# Mutating a nanobody against a bacterial peptidyl-prolyl cis-trans isomerase

Target isomerase: MSRQKLPSGLKIKDTQVGTGAVAERGKLVTIHYRCWQNKGESCGNSHETGQPYSFILGRRQAIAGLEYGVEGMKIGGIRQIVVSPHLAYGKNKVAGLPANAALRFEIELLNIQSPDPHQIPTTK

Starting nanobody: QVQLQESGGGLVQAGGSLRLSCTASGRTLKDNNMGWFRQAPGKEREFVATVFWDATDTDYADSVKGRFTISRDNAKNTVYLQMNSLKPEDTAVYYCAAEKYDEYAPVFLDYYWGQGTQVTVSS

Modelled complex:
């Protein structure tokens, strides 16, 4: 089964292909990530806190470019992506990021689970 | 403070059409991505459609692609979901959503949510 075409404005390079289960919409994924702008300025690094991030893929809990970039990864994989502004924040200035920022990520997929139906999502 | 108010839900026969509207108040959302989600009884809320802030880019869940069309009118601070060729499996509460950008963790999103509008498709 082939994946849908890569969306405009997303570039993907797998630096390590995982061997485990595949990230698909509806699954709870757990990642480590580094984020930086084209000139090397950091926009976040989960390795610095030591805390991986978990979210349910396909619920737009992360910017579109990050969700699209995680989809199709296998557990243990490491993937680099380049995200054009329209898949990130467009013209919005978000803390630490200028308008029209293109973002780069290095993503490590740590785990995939079915979401726990008894877990109540945190609202903020 | 942002409030999202949906309208246009109701009961419709399979094969029919409905148009949902969502009007924002409290602030303009012209620079925010907007979308629709839905939740059927006993299921998790799922993504339906999104429209980018400049209205030139859209995305759809596979289950609705070709049947649903999202659009926006920034002058009216309103987003629409045109639902055609409705099926019983489209029965759900439909929620309007606006992306909310969290300053602490900017790559991970929260949302402003509407109250939801019931769509029921009978066979």
């Amino acid at each position: 089964m082939s994946r849908q075409k890569l969306p405009s404005g997303l570039k993907i390079k797998d630096t390590q292909v995982g061997t485990g289960a595949v990230a698909e919409r509806g699954k709870l994924v757990t990642i480590h990530y580094r984020c930086w702008q084209n000139k090397g300025e950091s926009c976040g690094n989960s390795h610095e806190t030591g805390q991986p991030y978990s979210f349910i893929l396909g619920r737009r809990q992360a910017i579109a470019g990050l969700e699209y970039g995680v989809e199709g990864m296998k557990i243990g994989g490491i993937r680099q992506i380049v995200v054009s502004p329209h898949l990130a924040y467009g013209k919005n200035k978000v803390a630490g990021l200028p308008a029209n920022a293109a973002l780069r990520f290095e993503i490590e997929l740590l785990n995939i689970q079915s979401p726990d139906p008894h877990q109540i999502p945190t609202t903020k | 403070q942002v409030q999202l108010q949906e309208s246009g839900g109701g009961l419709v026969q399979a094969g029919g059409s409905l148009r949902l509207s969502c009007t924002a108040s409290g602030r303009t959302l012209k620079d925010n991505n907007m979308g629709w989600f839905r939740q059927a009884p006993g299921k998790e809320r799922e993504f339906v459609a999104t429209v980018f802030w400049d209205a030139t880019d859209t995305d759809y869940a596979d289950s609705v692609k070709g049947r649903f069309t999202i659009s926006r009118d920034n002058a009216k601070n309103t987003v629409y979901l045109q639902m055609n060729s409705l099926k019983p499996e489209d029965t759900a509460v439909y929620y309007c959503a606006a992306e909310k950008y969290d300053e602490y963790a900017p790559v991970f999103l929260d949302y402003y949510w509407g109250q939801g509008t019931q769509v029921t498709v009978s066979s």

Residues are numbered sequentially along each chain, not by an antibody scheme. At the start, the binder's CDR3 loop lay against a hydrophobic target patch that included Tyr33, Tyr53, Leu66 and Phe105, while CDR2 met target Arg60, Tyr68 and His86. Every structure and binding effect described here was computed rather than measured. Each candidate was made from the best design so far, called the parent.

Candidate 1. P106L replaced a CDR3 proline that touched target Val94 and hydrogen-bonded through its backbone to target Tyr89. With this mutation, binding was predicted to weaken sharply. No reliable pose emerged, but the proline ring may have helped hold the loop in shape. The parent was kept.

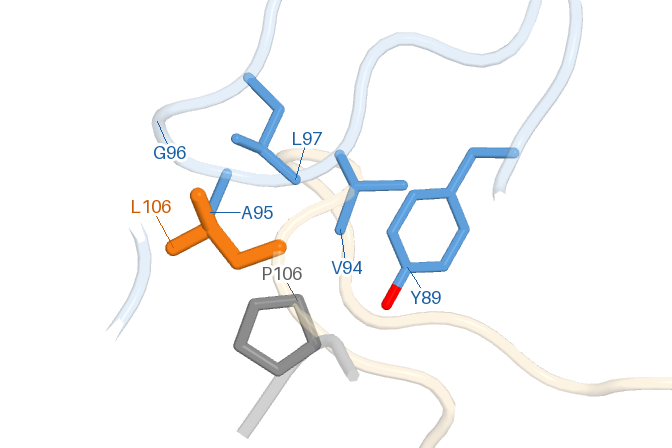
P106L laid onto the parent's pose, with the old side chain gray, the new one orange, and target residues including Tyr89 and Val94 blue. The close-ups each come from a single predicted structure, whose polar contacts are dashed; the text goes by what most predictions agree on, which may be fewer bonds.

Candidate 2. Y101W+V107Y changed two CDR3 residues. Binder Tyr101 had rested on target Tyr89 and Val94; binder Val107 had touched target Tyr33, Cys35 and Phe105, with backbone hydrogen bonds to Ile63 and Tyr89. The variant behaved as a severely compromised binder in the prediction and was dropped. It could not be placed with confidence, and either larger ring might have crowded the site.

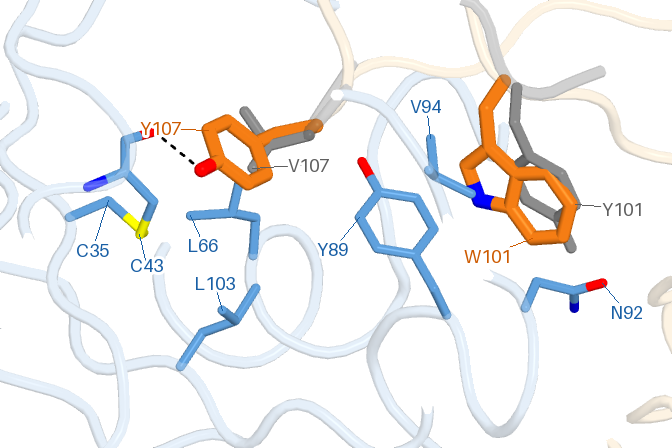
Y101W+V107Y with target residues including Cys35, Leu66, Tyr89 and Val94.

Candidate 3. Y101L alone replaced the binder tyrosine that lay against target Tyr89 and Val94. Carrying it, the modelled complex appeared far less stable than the parent, which stayed. The new contacts were uncertain, but the loss suggested that a hydrophobic side chain was insufficient without tyrosine's flat ring or hydroxyl.

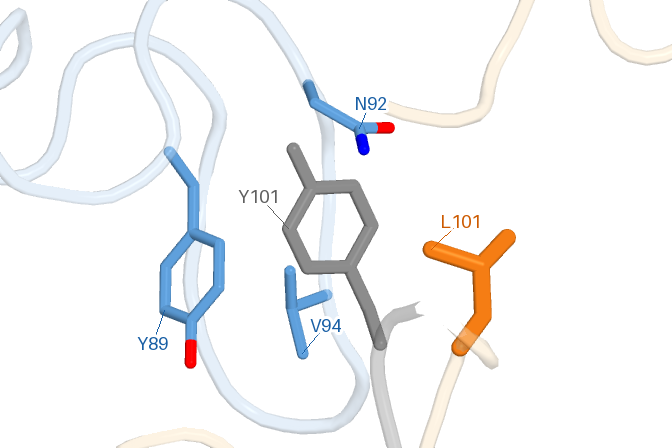
Y101L beside target Tyr89, Asn92 and Val94.

Candidate 4. F108P+Y111V removed two CDR3 aromatics. Binder Phe108 had contacted target Tyr33, Tyr53, Phe55, Ala62 and Leu66, while binder Tyr111 had leaned on target Arg60 and hydrogen-bonded to its backbone. According to the prediction, the pair made the binder much worse at holding the target, and it was discarded. No dependable pose was found. Proline may have distorted the loop, or valine's inability to supply that hydrogen bond may have mattered.

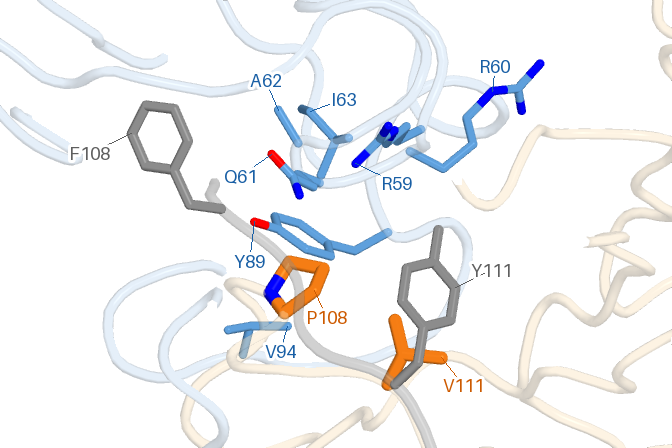
F108P+Y111V laid onto the parent's pose near target Arg60, Gln61, Ala62 and Ile63.

Candidate 5. V107F enlarged the binder valine facing target Tyr33, Cys35 and Phe105. Predicted binding hardly moved, so the parent remained. Phenylalanine preserved those contacts and the backbone hydrogen bonds, and also packed against target Cys43, Ile63, Leu66, Tyr89 and Leu103. The pocket apparently had room for a ring, although the extra contacts brought no evident benefit.

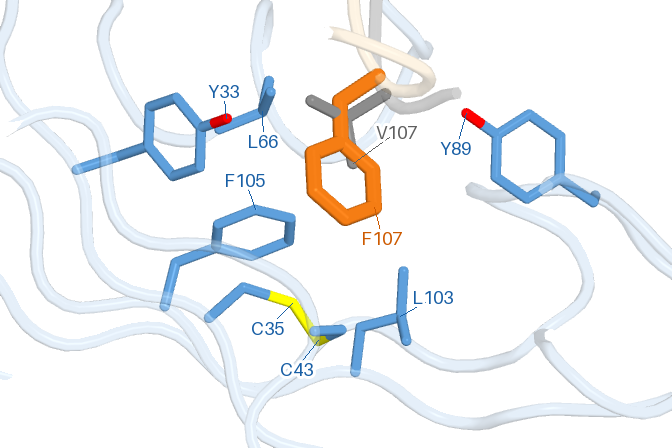
V107F among target Tyr33, Cys35, Cys43, Leu66, Tyr89, Leu103 and Phe105.

Candidate 6. F108Q put a polar amide in place of the binder ring that met target Tyr33, Tyr53, Phe55, Ala62 and Leu66. With it, binding was expected to strengthen, and this became the parent. Gln108 touched only target Tyr53, and binder Val107 lost its bond to target Tyr89. However, binder Tyr101 reached target Asn92, and binder Glu103 met target Val94 and hydrogen-bonded to the Ala95 backbone. Removing the bulky ring probably let CDR3 settle differently.

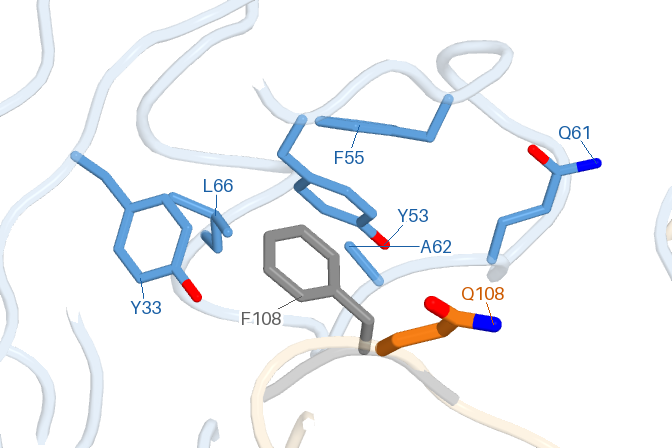
F108Q with target Tyr33, Tyr53, Phe55, Gln61, Ala62 and Leu66.

Candidate 7. D59Y+Q108T altered CDR2 and CDR3. Binder Asp59 had formed salt bridges with target Arg25 and Arg60 and a hydrogen bond with Tyr68; binder Gln108 had touched target Tyr53. The variant was modelled as a far poorer binder and was set aside. Its pose was unresolved. Losing the negative charge beside the arginines was a plausible cause, though the threonine could also have contributed.

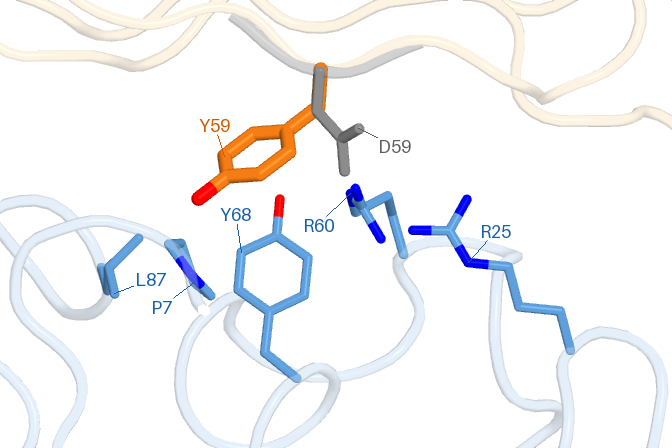
D59Y laid onto the parent's pose near target Arg25, Arg60 and Tyr68.

Candidate 8. Y101F+Y111F removed two CDR3 hydroxyls. Binder Tyr101 had contacted target Tyr89, Asn92 and Val94, and binder Tyr111 had hydrogen-bonded to the target's Arg60 backbone. The computed complex appeared much less stable than the parent, so both tyrosines stayed. No trustworthy pose remained. Because the rings were preserved, at least one hydroxyl seemed important, though the pairing concealed which.

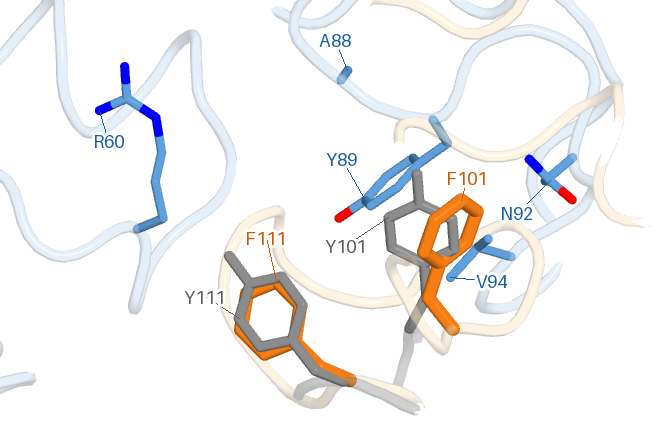
Y101F+Y111F laid onto the parent's pose near target Arg60, Tyr89, Asn92 and Val94.

Candidate 9. T56R+D110Y changed binder Thr56 in CDR2 and Asp110 in CDR3, neither of which had consistently touched the target. The prediction made this binder better at holding the target, and both mutations were carried forward. Arg56 still had no steady partner, whereas Tyr110 lay against target Lys124. Binder Phe37 and Asp54 gained contact with target Thr123 and His86, respectively, and binder Gln108 hydrogen-bonded to target Tyr53, while binder Asp31 lost its bond to target Asn92. Packing against the target's C-terminal end may have helped, but neither mutation was tested alone.

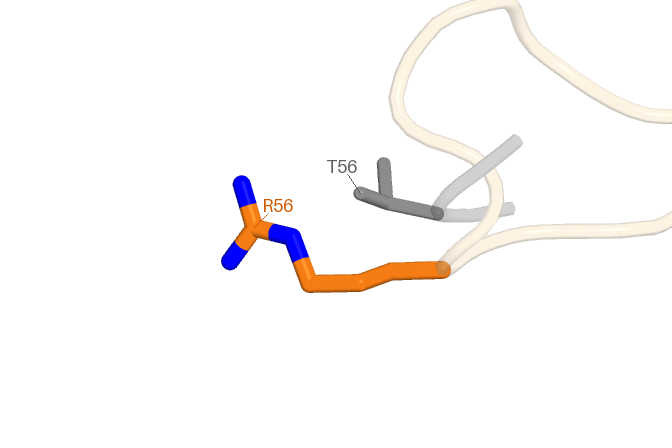
T56R, with no target residue near enough to be drawn.

Candidate 10. W53A+D57Y altered CDR2, where binder Trp53 had covered target His86, Gly90 and Lys91, and binder Asp57 had hydrogen-bonded to that histidine. The pair improved predicted binding and gave the next parent. Ala53 made no lasting contact, while Tyr57 rested on target Ser8 and His86. Among other shifts, binder Asp31 traded a salt bridge with target Lys91 for a backbone bond to Asn92, and binder Asn33 and Phe52 left target His86. Relocating the aromatic bulk perhaps seated the loop better.

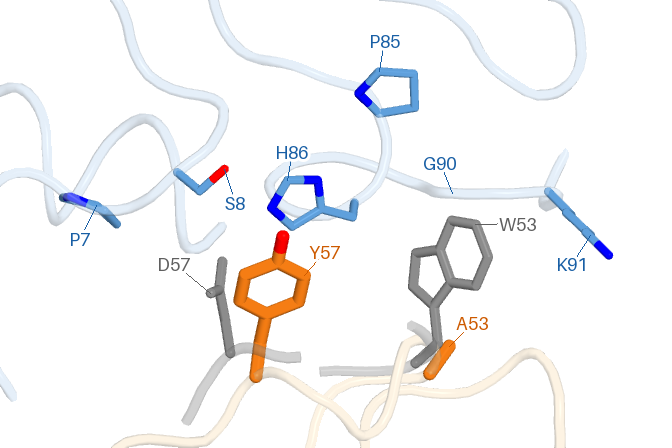
W53A+D57Y with target residues including Ser8, His86, Gly90 and Lys91.

Candidate 11. Y57D+L109I replaced binder Tyr57, which touched target Ser8 and His86, and CDR3 Leu109, which lay along target Arg60 to Ile63 and paired backbones with Gln61. With both applied, binding was predicted to weaken, and the parent stood. Asp57 hydrogen-bonded to target His86; Ile109 kept the backbone pairing but missed target Arg60. Lost packing at either position could have been responsible.

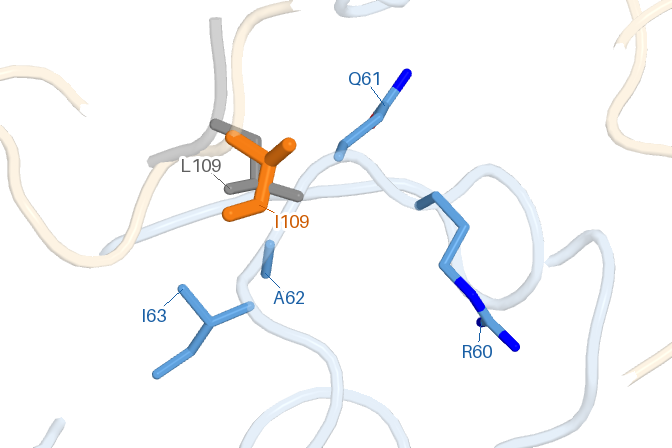
L109I alongside target Arg60, Gln61, Ala62 and Ile63.

Candidate 12. Y57D+V107F exchanged the same binder tyrosine together with Val107, which now contacted target Tyr33, Tyr53, Leu66 and Phe105. The variant behaved as a weaker binder in the model and was not kept. Asp57 hydrogen-bonded to target Ser8 and His86, Phe107 added contact with target Cys35, and binder Phe47 and Leu109 lost target Arg59 and Arg60, respectively. Since V107F had been neutral in an earlier parent, losing the tyrosine was the likelier cause.

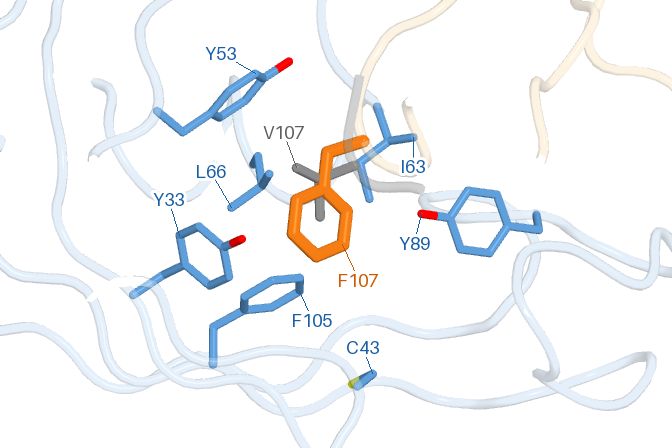
V107F among target residues including Tyr33, Tyr53, Leu66 and Phe105.

Candidate 13. F52W+Y57T changed CDR2 Phe52, which sat against target Ala64, Tyr68 and Leu87, and the binder tyrosine on target Ser8 and His86. The predicted complex appeared less stable than the parent, which was retained. Trp52 kept the old contacts and added packing and a hydrogen bond to target His86, but Thr57 found no steady partner. This again suggested a role for binder Tyr57, without clearing the tryptophan.

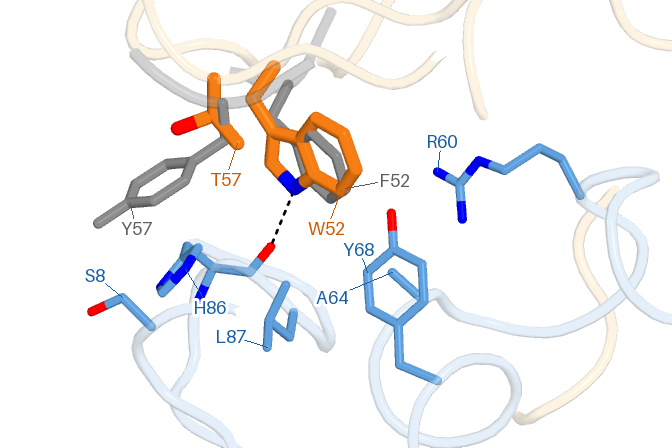
F52W+Y57T with target residues including Ser8, Ala64, Tyr68, His86 and Leu87.

Candidate 14. P106I+L109E replaced binder Pro106, which touched target Ala95 and hydrogen-bonded to Tyr89, and binder Leu109, which ran along target Arg60 to Ile63. According to the prediction, the binder held the target less well, so neither mutation was adopted. Both positions kept their backbone bonds. Ile106 additionally reached target Cys43 and Leu97, but Glu109 lost target Arg60 despite their opposite charges, and binder Lys30 approached the like-charged target Lys91. A looser loop, lost packing or repulsion might each have contributed.

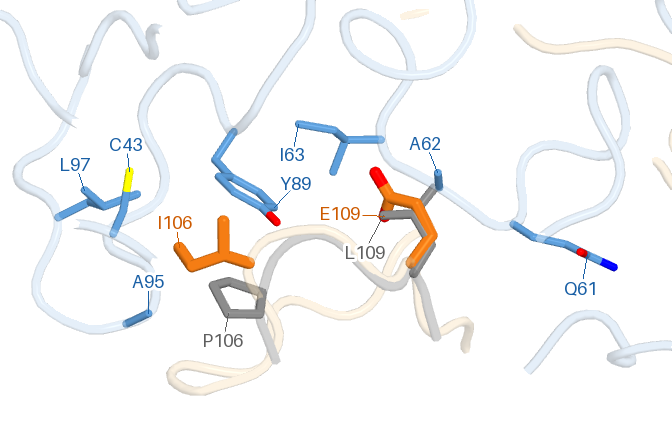
P106I+L109E with target residues including Cys43, Gln61, Tyr89, Ala95 and Leu97.

Candidate 15. Y110F removed the hydroxyl from the CDR3 ring resting on target Lys124. It left computed binding about level, and the parent was kept. Phe110 still met the lysine, suggesting that the ring sufficed there. Binder Gln108 lost hydrogen bonds to target Tyr53 and Gln61, and binder Leu109 lost target Arg60, at no apparent cost.

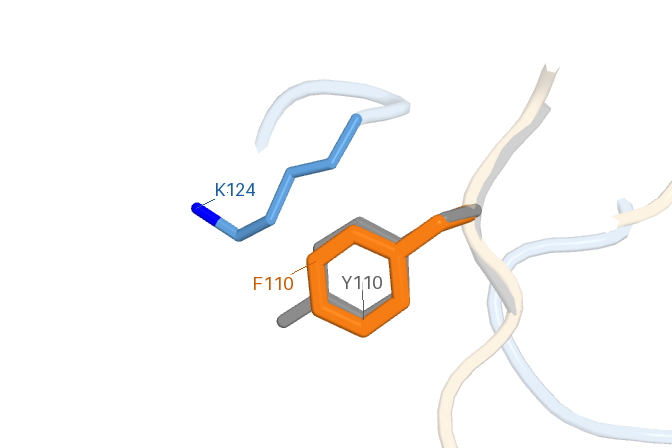
Y110F beside target Lys124.

The best design was candidate 10, carrying W53A+T56R+D57Y+F108Q+D110Y. It had a confidently modelled interface and was predicted to bind far better than the starting nanobody.

Final sequence: QVQLQESGGGLVQAGGSLRLSCTASGRTLKDNNMGWFRQAPGKEREFVATVFADARYTDYADSVKGRFTISRDNAKNTVYLQMNSLKPEDTAVYYCAAEKYDEYAPVQLYYYWGQGTQVTVSS

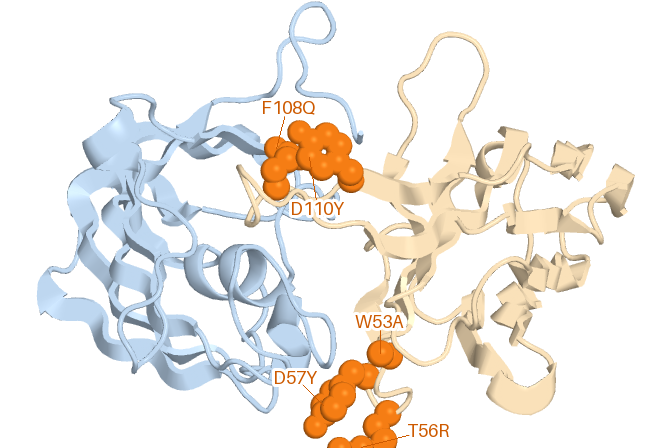
The final complex, with the target pale blue, the binder pale orange and the side chains changed from the start as orange spheres.

For this target, the predictions favored an interface carried by CDR3: tyrosines at binder positions 101 and 111, proline at 106, valine or phenylalanine at 107 in the hydrophobic pocket, and leucine at 109 along target Arg60 to Ile63. They preferred glutamine to phenylalanine at binder position 108 and accepted either tyrosine or phenylalanine at 110, against target Lys124. In CDR2 they favored acidic Asp59 beside the target's arginines and aromatic Tyr57, accompanied by small Ala53. The evidence for CDR2 and for binder Leu109 and Tyr111 came only from paired mutations.

The predictions argued against leucine at binder position 101 or 106, removing the hydroxyls at 101 and 111 together, and small polar side chains at 57. Extra contacts alone were a poor guide to predicted binding.